Client: What is the target?

Consultant: It is a DNA/RNA non-specific endonuclease from Gammaproteobacteria, or possibly one domain of it.

Target sequence: MYDVTVAHDGQPVVYSYETDHLGRVVRVQGSLALSIAETPKERDKNHRNPRTQRKYGGPVKEYDGGHLIATLFQGPAEKVNLVPQLAEQNRHGKWRRMEEKWAQHLKVDDRVDVDVFIIYNDTSETPSKFKTAYRVNDGKLIKQDFKNK

Client: And this is my 72-residue minibinder: MKKTLKTFAKKMGLSEKDLLKLMKKYIKKMKKNDEGFKELKKLTMKKYGFTKKEFYEMYKYITDEYFPDYYY

Computed backbone of the complex, before any changes:
Amino acid sequence: MYDVTVAHDGQPVVYSYETDHLGRVVRVQGSLALSIAETPKERDKNHRNPRTQRKYGGPVKEYDGGHLIATLFQGPAEKVNLVPQLAEQNRHGKWRRMEEKWAQHLKVDDRVDVDVFIIYNDTSETPSKFKTAYRVNDGKLIKQDFKNK
Amino acid sequence: MKKTLKTFAKKMGLSEKDLLKLMKKYIKKMKKNDEGFKELKKLTMKKYGFTKKEFYEMYKYITDEYFPDYYY
């Protein structure tokens, strides 16, 4: 269990991470809070890890160096919050649409609690799938799975 | 070495303006469901002869430079 506290970009948040025996992230959980940055560029200055993101993504790869917890939610720049993620789902697909739902809830002061599992089918750093769950306020748990290979 | 909007538009036989219009159309579809991405990839690779690598290069370059509203 490894906690990352972010306190410089809005209301303080704590995201809890678990890693496997190879040091790869297998779980992240926390209560989301929006970044207060006025622009994406300003938000990125504190949440980017260009070395790791370049390693995972690059201009010709189908993967991005994607944040597990997006920069919009103050996702930390640490390697534990970054994985190779299919660019289409990260940028405009199912993952992005899920994040937009979370953001909409937070904008009306709903609480959003998330629990994300990262599943691997080999020893590489590229997950095979993500299994996500979230709860809005005290509501029911909403689950969604994402293929990544 | 590095490709630009002009490079991609030339390969597709489109003006730069028309390429951005095409990309905007498909990004709008992608925001609703996954079929927009599948259609754009198929169009780009089948009609315009892009390799998979070239498609992702174009997709990522254009979205980074002209449609940069992702959360990461």
């Amino acid at each position: 269990m490894y906690d990352v506290t972010v306190a410089h970009d809005g209301q303080p948040v704590v995201y809890s991470y678990e890693t496997d025996h190879l040091g790869r992230v297998v779980r992240v959980q926390g209560s989301l809070a929006l970044s207060i940055a006025e622009t994406p560029k300003e938000r990125d200055k504190n949440h980017r890890n260009p070395r790791t993101q370049r390693k995972y993504g690059g201009p010709v790869k189908e993967y991005d160096g994607g944040h597990l917890i997006a920069t919009l939610f103050q996702g930390p720049a640490e390697k534990v919050n970054l994985v190779p993620q299919l660019a289409e789902q990260n940028r405009h697909g199912k993952w992005r649409r899920m994040e937009e739902k979370w953001a909409q809830h937070l904008k009306v002061d709903d609480r959003v609690d998330v629990d994300v599992f990262i599943i691997y089918n080999d020893t590489s750093e590229t997950p095979s799938k993500f299994k996500t769950a979230y709860r809005v306020n005290d509501g029911k748990l909403i689950k969604q799975d994402f293929k990544n290979k | 070495m590095k490709k630009t909007l002009k490079t991609f538009a030339k390969k597709m036989g489109l003006s730069e303006k028309d390429l951005l219009k095409l990309m905007k159309k498909y990004i709008k579809k992608m925001k609703k469901n996954d079929e927009g991405f599948k259609e754009l990839k198929k169009l780009t690779m089948k009609k315009y002869g892009f390799t998979k690598k070239e498609f992702y290069e174009m997709y990522k370059y254009i979205t980074d430079e002209y449609f940069p509203d992702y959360y990461y």

Where does it sit?

Consultant: Across a largely charged surface. The target presents Glu88, Arg91, Lys94, Arg96 and Arg97 on helices, Lys61, Glu62 and His92 on loops, and Asp64 on a strand. All structures and binding effects here are computed from models, not measured. We compare each mutant with the reference, the best design so far.

Client: What does Tyr72→Ile do, at the binder's tip?

Consultant: Predicted affinity is essentially unchanged. Isoleucine keeps the backbone hydrogen bonding to target Thr71 and adds packing against target Leu72, Arg96 and Glu99, without a net benefit. The starting design remains the reference.

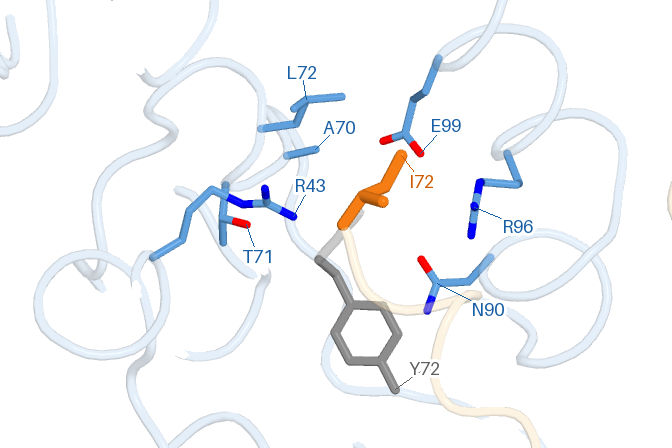
Tyr72→Ile near target Thr71, Leu72, Arg96 and Glu99, with the old side chain gray, the new one orange and target residues blue. Throughout, dashed lines are the polar contacts of just the one model drawn; the text counts only contacts that most of the models share.

Client: And Lys60→Trp, in the binder's fourth helix?

Consultant: Predicted affinity decreases sharply. The lysine forms a salt bridge with target Asp64 and hydrogen bonds to the backbone of target Gly58, Lys61 and Tyr63. With tryptophan, no reliable binding arrangement emerges. A bulky, neutral ring probably cannot replace a charged tip among those polar partners.

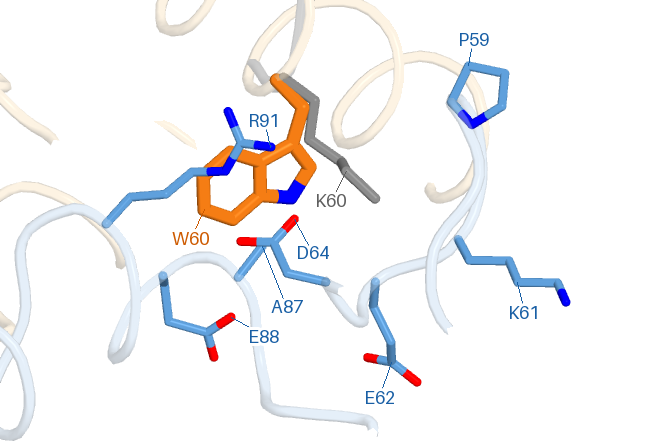
Lys60→Trp, overlaid on the earlier design's pose, near target Lys61, Asp64 and Arg91.

Client: What about Lys32→Glu, in the second helix?

Consultant: It is expected neither to help nor to hurt. Both side chains only graze target Arg97, so the reversed charge seems too peripheral to matter. Lys32 stays.

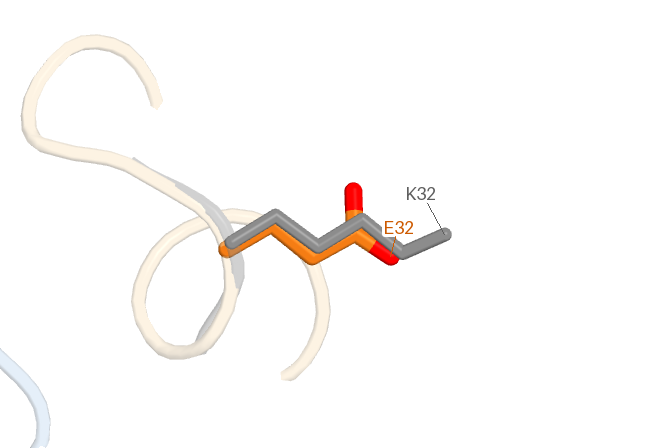
Lys32→Glu, with no target residue near enough to be drawn.

Client: Next door, Lys31→Arg?

Consultant: Predicted affinity increases, making this the new reference. The lysine only brushes target His92 and Arg97, while arginine approaches target Arg96, a like charge, which does not explain the gain. Small adjustments elsewhere may contribute: binder Tyr56 now rests on target Val60, and binder Glu57 makes a backbone hydrogen bond with target Pro59.

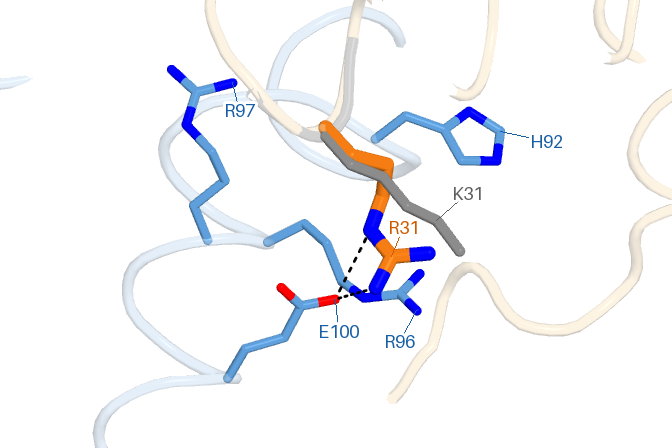
Lys31→Arg near target His92, Arg96, Arg97 and Glu100.

Client: How does Lys53→Asp fare, in the fourth helix?

Consultant: Predicted affinity holds steady. The residue's packing moves from target Val60 to Lys61, and binder Glu57 forms a salt bridge with that lysine. Contacts with target Pro59 and Val60 are lost, so the exchange appears even. The reference keeps Lys53.

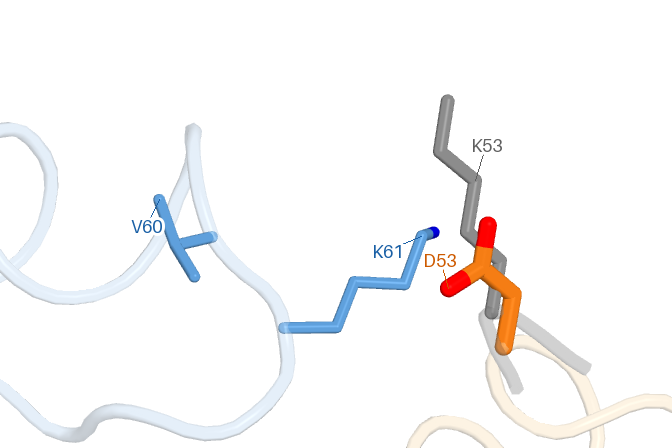
Lys53→Asp beside target Val60 and Lys61.

Client: And Glu57→Gln, one turn along?

Consultant: No real change in affinity is predicted, and the reference stands. Glutamine still lies against target Val60, though the backbone bond to target Pro59 goes. Glutamate has no salt bridge in this reference, which may be why its charge is dispensable.

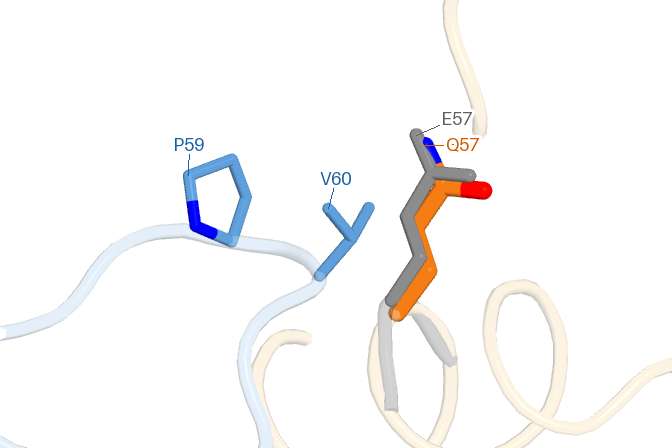
Glu57→Gln beside target Pro59 and Val60.

Client: What happens with Lys60→Leu?

Consultant: That is expected to hurt badly, and the model cannot place the binder with confidence. Leucine offers neither a charge for target Asp64 nor side-chain hydrogen bonds for the nearby target backbone. Since it is much smaller than tryptophan, lost polar chemistry looks a better explanation than bulk alone.

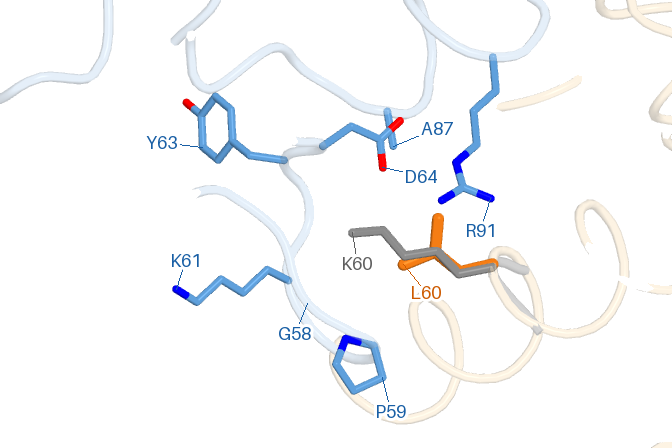
Lys60→Leu, overlaid on the earlier design's pose, near target Gly58, Lys61, Tyr63 and Asp64.

Client: Suppose we take Arg31→Asp + Phe37→Ile?

Consultant: Predicted affinity decreases. The short aspartate leaves target Arg96 and hardly reaches target His92 or Arg97. Isoleucine, in the third helix, still packs against target Glu88 as phenylalanine does. Even a new salt bridge from binder Lys41 to that glutamate does not compensate. Either mutation could be responsible, and neither is kept.

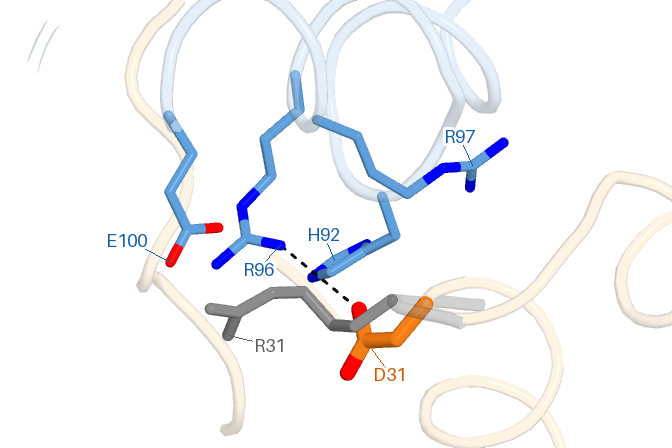
Arg31→Asp near target His92, Arg96, Arg97 and Glu100.

Client: What about Asp69→Gln, in the binder's tail?

Consultant: It is expected to hurt. The backbone hydrogen bond to target Arg96 disappears, and glutamine lies against target Arg91 instead. An acid between these arginines plausibly helps position the tail, so Asp69 stays.

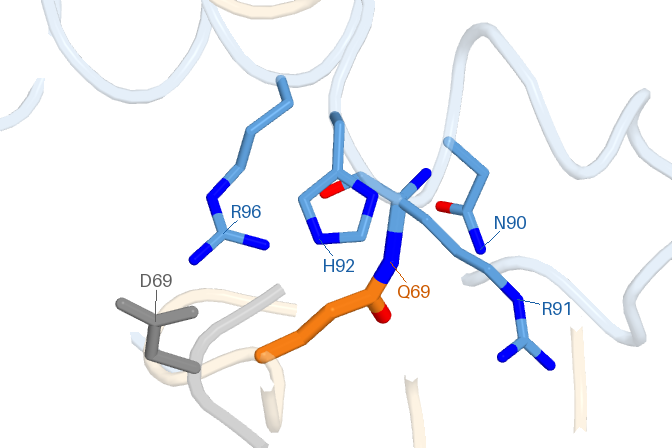
Asp69→Gln near target Arg91, His92 and Arg96.

Client: And Lys60→Gln + Tyr70→Glu?

Consultant: There is a large decrease in predicted affinity. Glutamine retains the hydrogen bond to target Lys61's backbone, but loses those to target Gly58 and Tyr63, along with the salt bridge to target Asp64. Binder residue 70 trades packing on target Arg91 for a backbone bond to target Arg43. The loss fits a need for lysine's charge, although the tail mutation may share the blame.

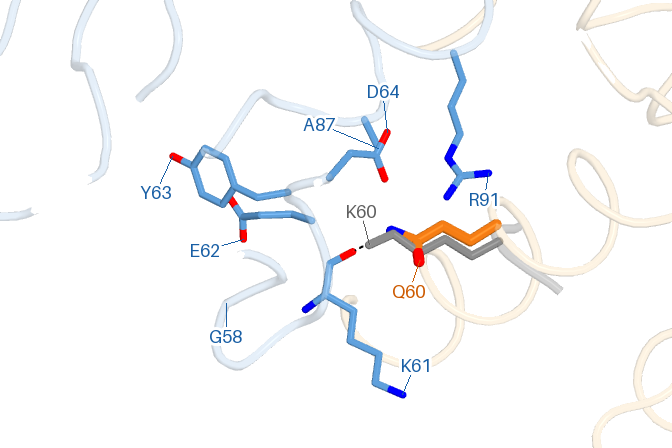
Lys60→Gln near target Gly58, Lys61, Tyr63 and Asp64.

Client: How about Phe37→Glu + Glu57→Asp?

Consultant: This pair is expected to hurt greatly, and yields no dependable model of the complex. In the reference, Phe37 rests on target Glu88, and Glu57 meets target Pro59 and Val60. Placing an acid against Glu88 could cause repulsion, but this mutant cannot separate the two effects.

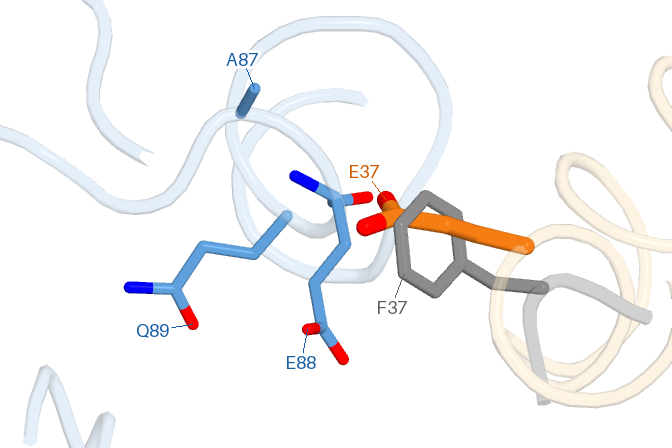
Phe37→Glu, overlaid on the earlier design's pose, near target Ala87, Glu88 and Gln89.

Client: What of Lys60→Pro + Asp64→Met, both in the fourth helix?

Consultant: Predicted affinity decreases steeply, with the binder's placement left uncertain. The mutations remove the salt bridges from binder Lys60 to target Asp64 and from binder Asp64 to target Arg91. Proline may also disrupt the helix. The methionine's own effect is unknown.

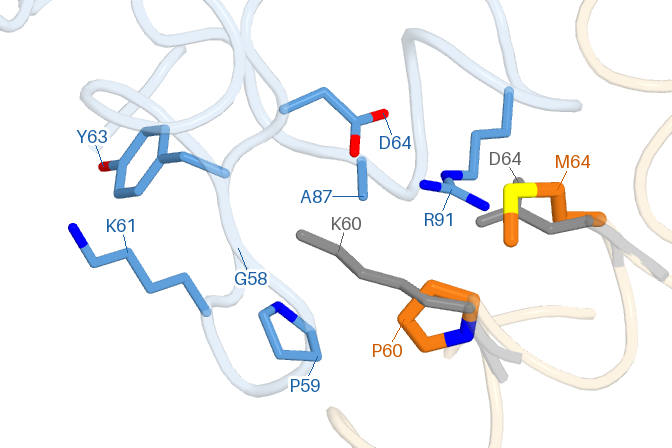
Lys60→Pro + Asp64→Met, overlaid on the earlier design's pose, near target Lys61, Asp64 and Arg91.

Client: And Ile27→Leu, in the second helix?

Consultant: Predicted affinity decreases, so isoleucine stays. Both residues pack against target His92, yet binder Tyr56 and Glu57 lose their respective contacts with target Val60 and Pro59. The different branching may shift how the binder sits, though the local contacts show no clear cause.

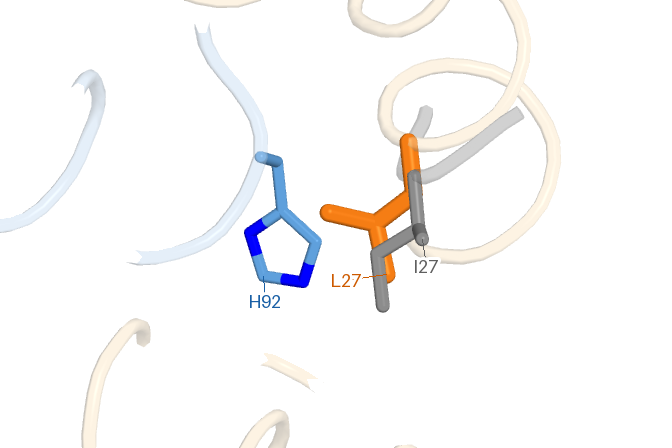
Ile27→Leu beside target His92.

Client: What does Tyr56→Phe do?

Consultant: It leaves predicted affinity about where it is. Either ring lies along target Val60, Lys61 and Glu62, suggesting that the hydroxyl adds little. The reference retains tyrosine.

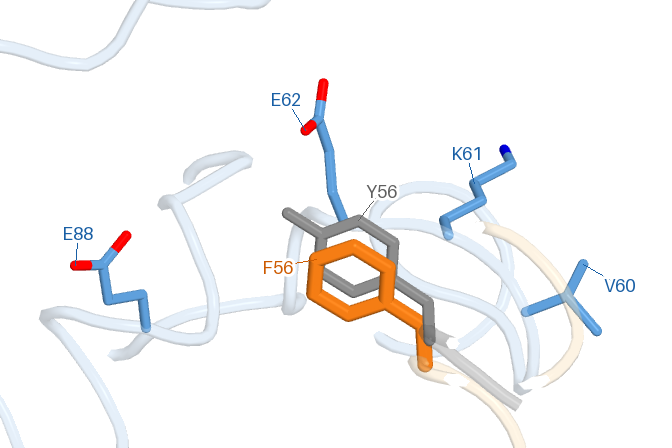
Tyr56→Phe near target Val60, Lys61, Glu62 and Glu88.

Client: And Asp34→Ser, in the third helix?

Consultant: The mutation is expected to hurt. Aspartate forms a salt bridge with target Arg97, whereas serine only skims target Glu88 and Arg97. Losing that charge pair is the likely cost, and Asp34 stays.

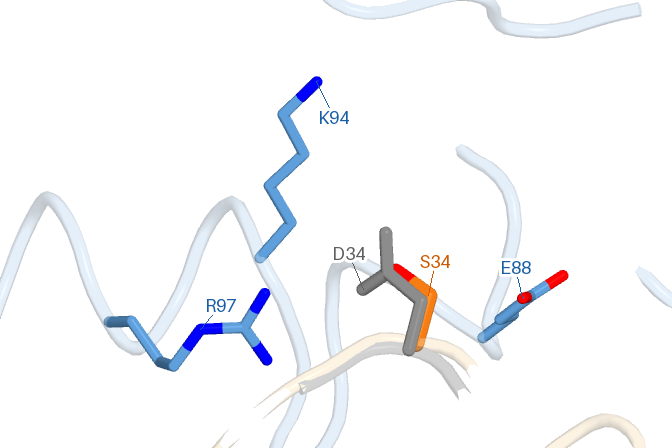
Asp34→Ser near target Glu88, Lys94 and Arg97.

Client: What about Lys53→Asp + Glu57→Asp?

Consultant: Predicted affinity increases, and this becomes the reference. Both positions move from target Val60 to Lys61, with Asp57 making a salt bridge there. Binder Asp34 also gains one with target Lys94, while contacts with target Gly58 and Pro59 go. Lys53→Asp alone is neutral, so the shorter acid at 57 seems to supply the gain, at least alongside Asp53. That also casts more suspicion on Phe37→Glu in the earlier pair.

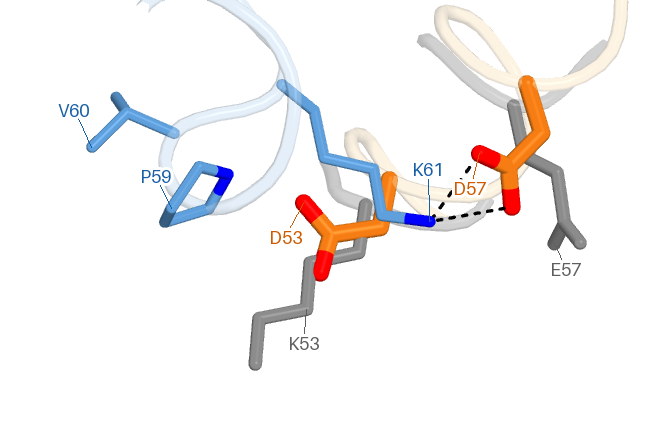
Lys53→Asp + Glu57→Asp near target Pro59, Val60 and Lys61.

Client: And Thr63→Asp, further along that helix?

Consultant: It is expected to help, and is carried into the reference. Threonine hydrogen bonds to target Arg91 and packs against target His92. Aspartate keeps the packing, forms a salt bridge with Arg91 and adds a hydrogen bond to His92. A small acid appears to complement both residues at once.

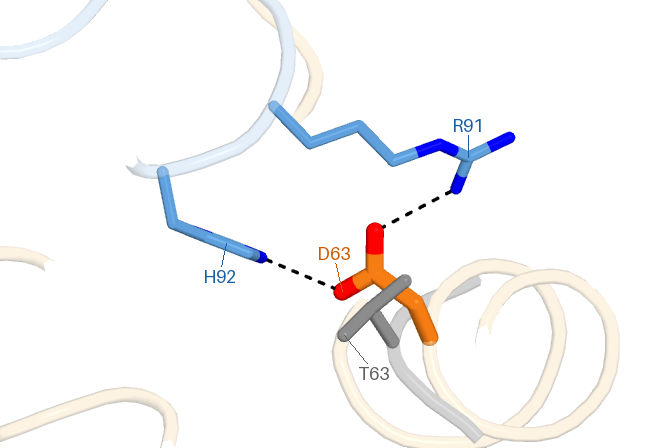
Thr63→Asp beside target Arg91 and His92.

Client: How does Arg31→Trp + Phe37→Asn compare?

Consultant: Predicted affinity decreases substantially. In the current reference, Arg31 hydrogen bonds to target His92, packs against it and target Arg96, and forms a salt bridge with target Glu100. Tryptophan keeps only the His92 packing. Asparagine still touches target Glu88, but has no ring to lay against it. Binder Asp34 also loses its bridge to target Lys94. Both mutations may contribute, and neither is adopted.

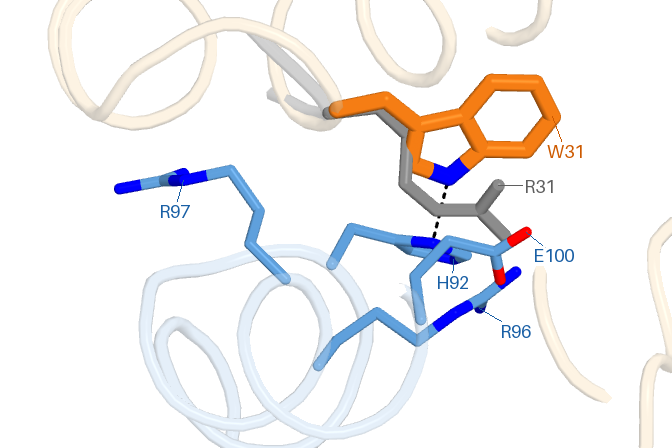
Arg31→Trp near target His92, Arg96, Arg97 and Glu100.

Client: And Tyr72→Phe?

Consultant: Little difference in affinity is predicted. Here the tyrosine packs against target Asp64, His67, Asn90 and Arg91. Phenylalanine preserves all but the His67 packing, and loses hydrogen bonds to target Arg48 and Arg91. With isoleucine also tolerated earlier, this position seems flexible about its hydrophobic side chain. Tyr72 stays.

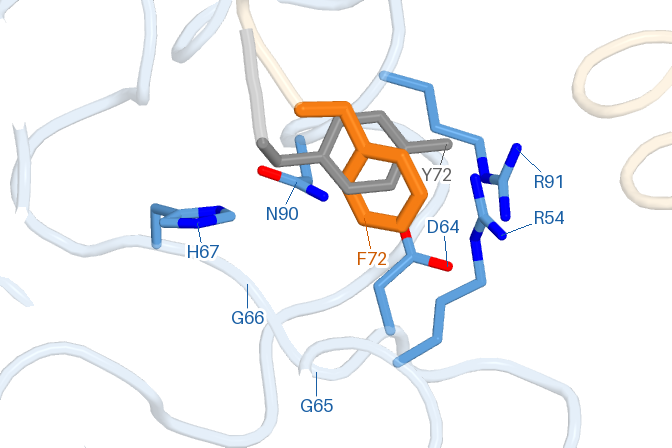
Tyr72→Phe near target Asp64, His67, Asn90 and Arg91.

Client: Which design comes out best overall?

Consultant: The one carrying Lys31→Arg + Lys53→Asp + Glu57→Asp + Thr63→Asp. Its predicted affinity is far above the starting design's, and its interface is modelled with confidence.

Final sequence: MKKTLKTFAKKMGLSEKDLLKLMKKYIKKMRKNDEGFKELKKLTMKKYGFTKDEFYDMYKYIDDEYFPDYYY

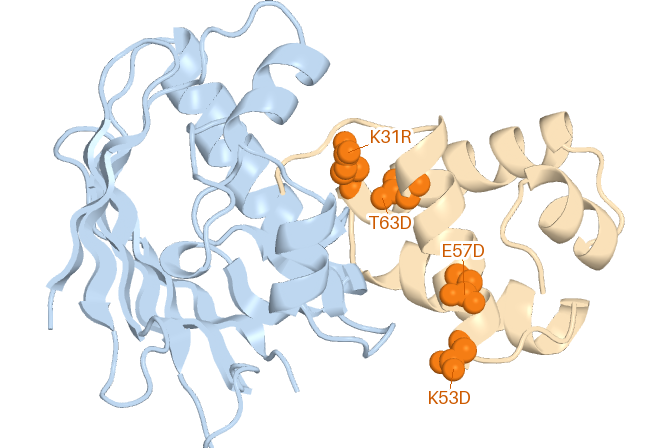
The final complex, with the target pale blue, the binder pale orange and side chains that differ from the start shown as orange spheres.

Client: So what does this target want from a binder?

Consultant: The predictions favor precisely placed charges. Foremost is binder Lys60, reaching target Asp64 and the neighboring backbone. They also favor binder aspartates facing the target's basic residues: position 34 at Lys94 and Arg97, positions 53 and 57 together at Lys61, position 63 at Arg91 and His92, and position 69 at Arg96. Binder Asp64 pairs with target Arg91 too, though it is never changed alone.

Around target His92, the models prefer binder Ile27 and Arg31, the latter also reaching target Glu100. Binder position 56 accepts either tyrosine or phenylalanine, while 32 and 72 tolerate the substitutions tried.

Avoid replacing binder Lys60, neutralizing Asp34 or Asp69, or swapping Ile27 for leucine. It also looks prudent to keep binder Phe37 against target Glu88: every mutant lacking it has lower predicted affinity, although each carries another mutation too.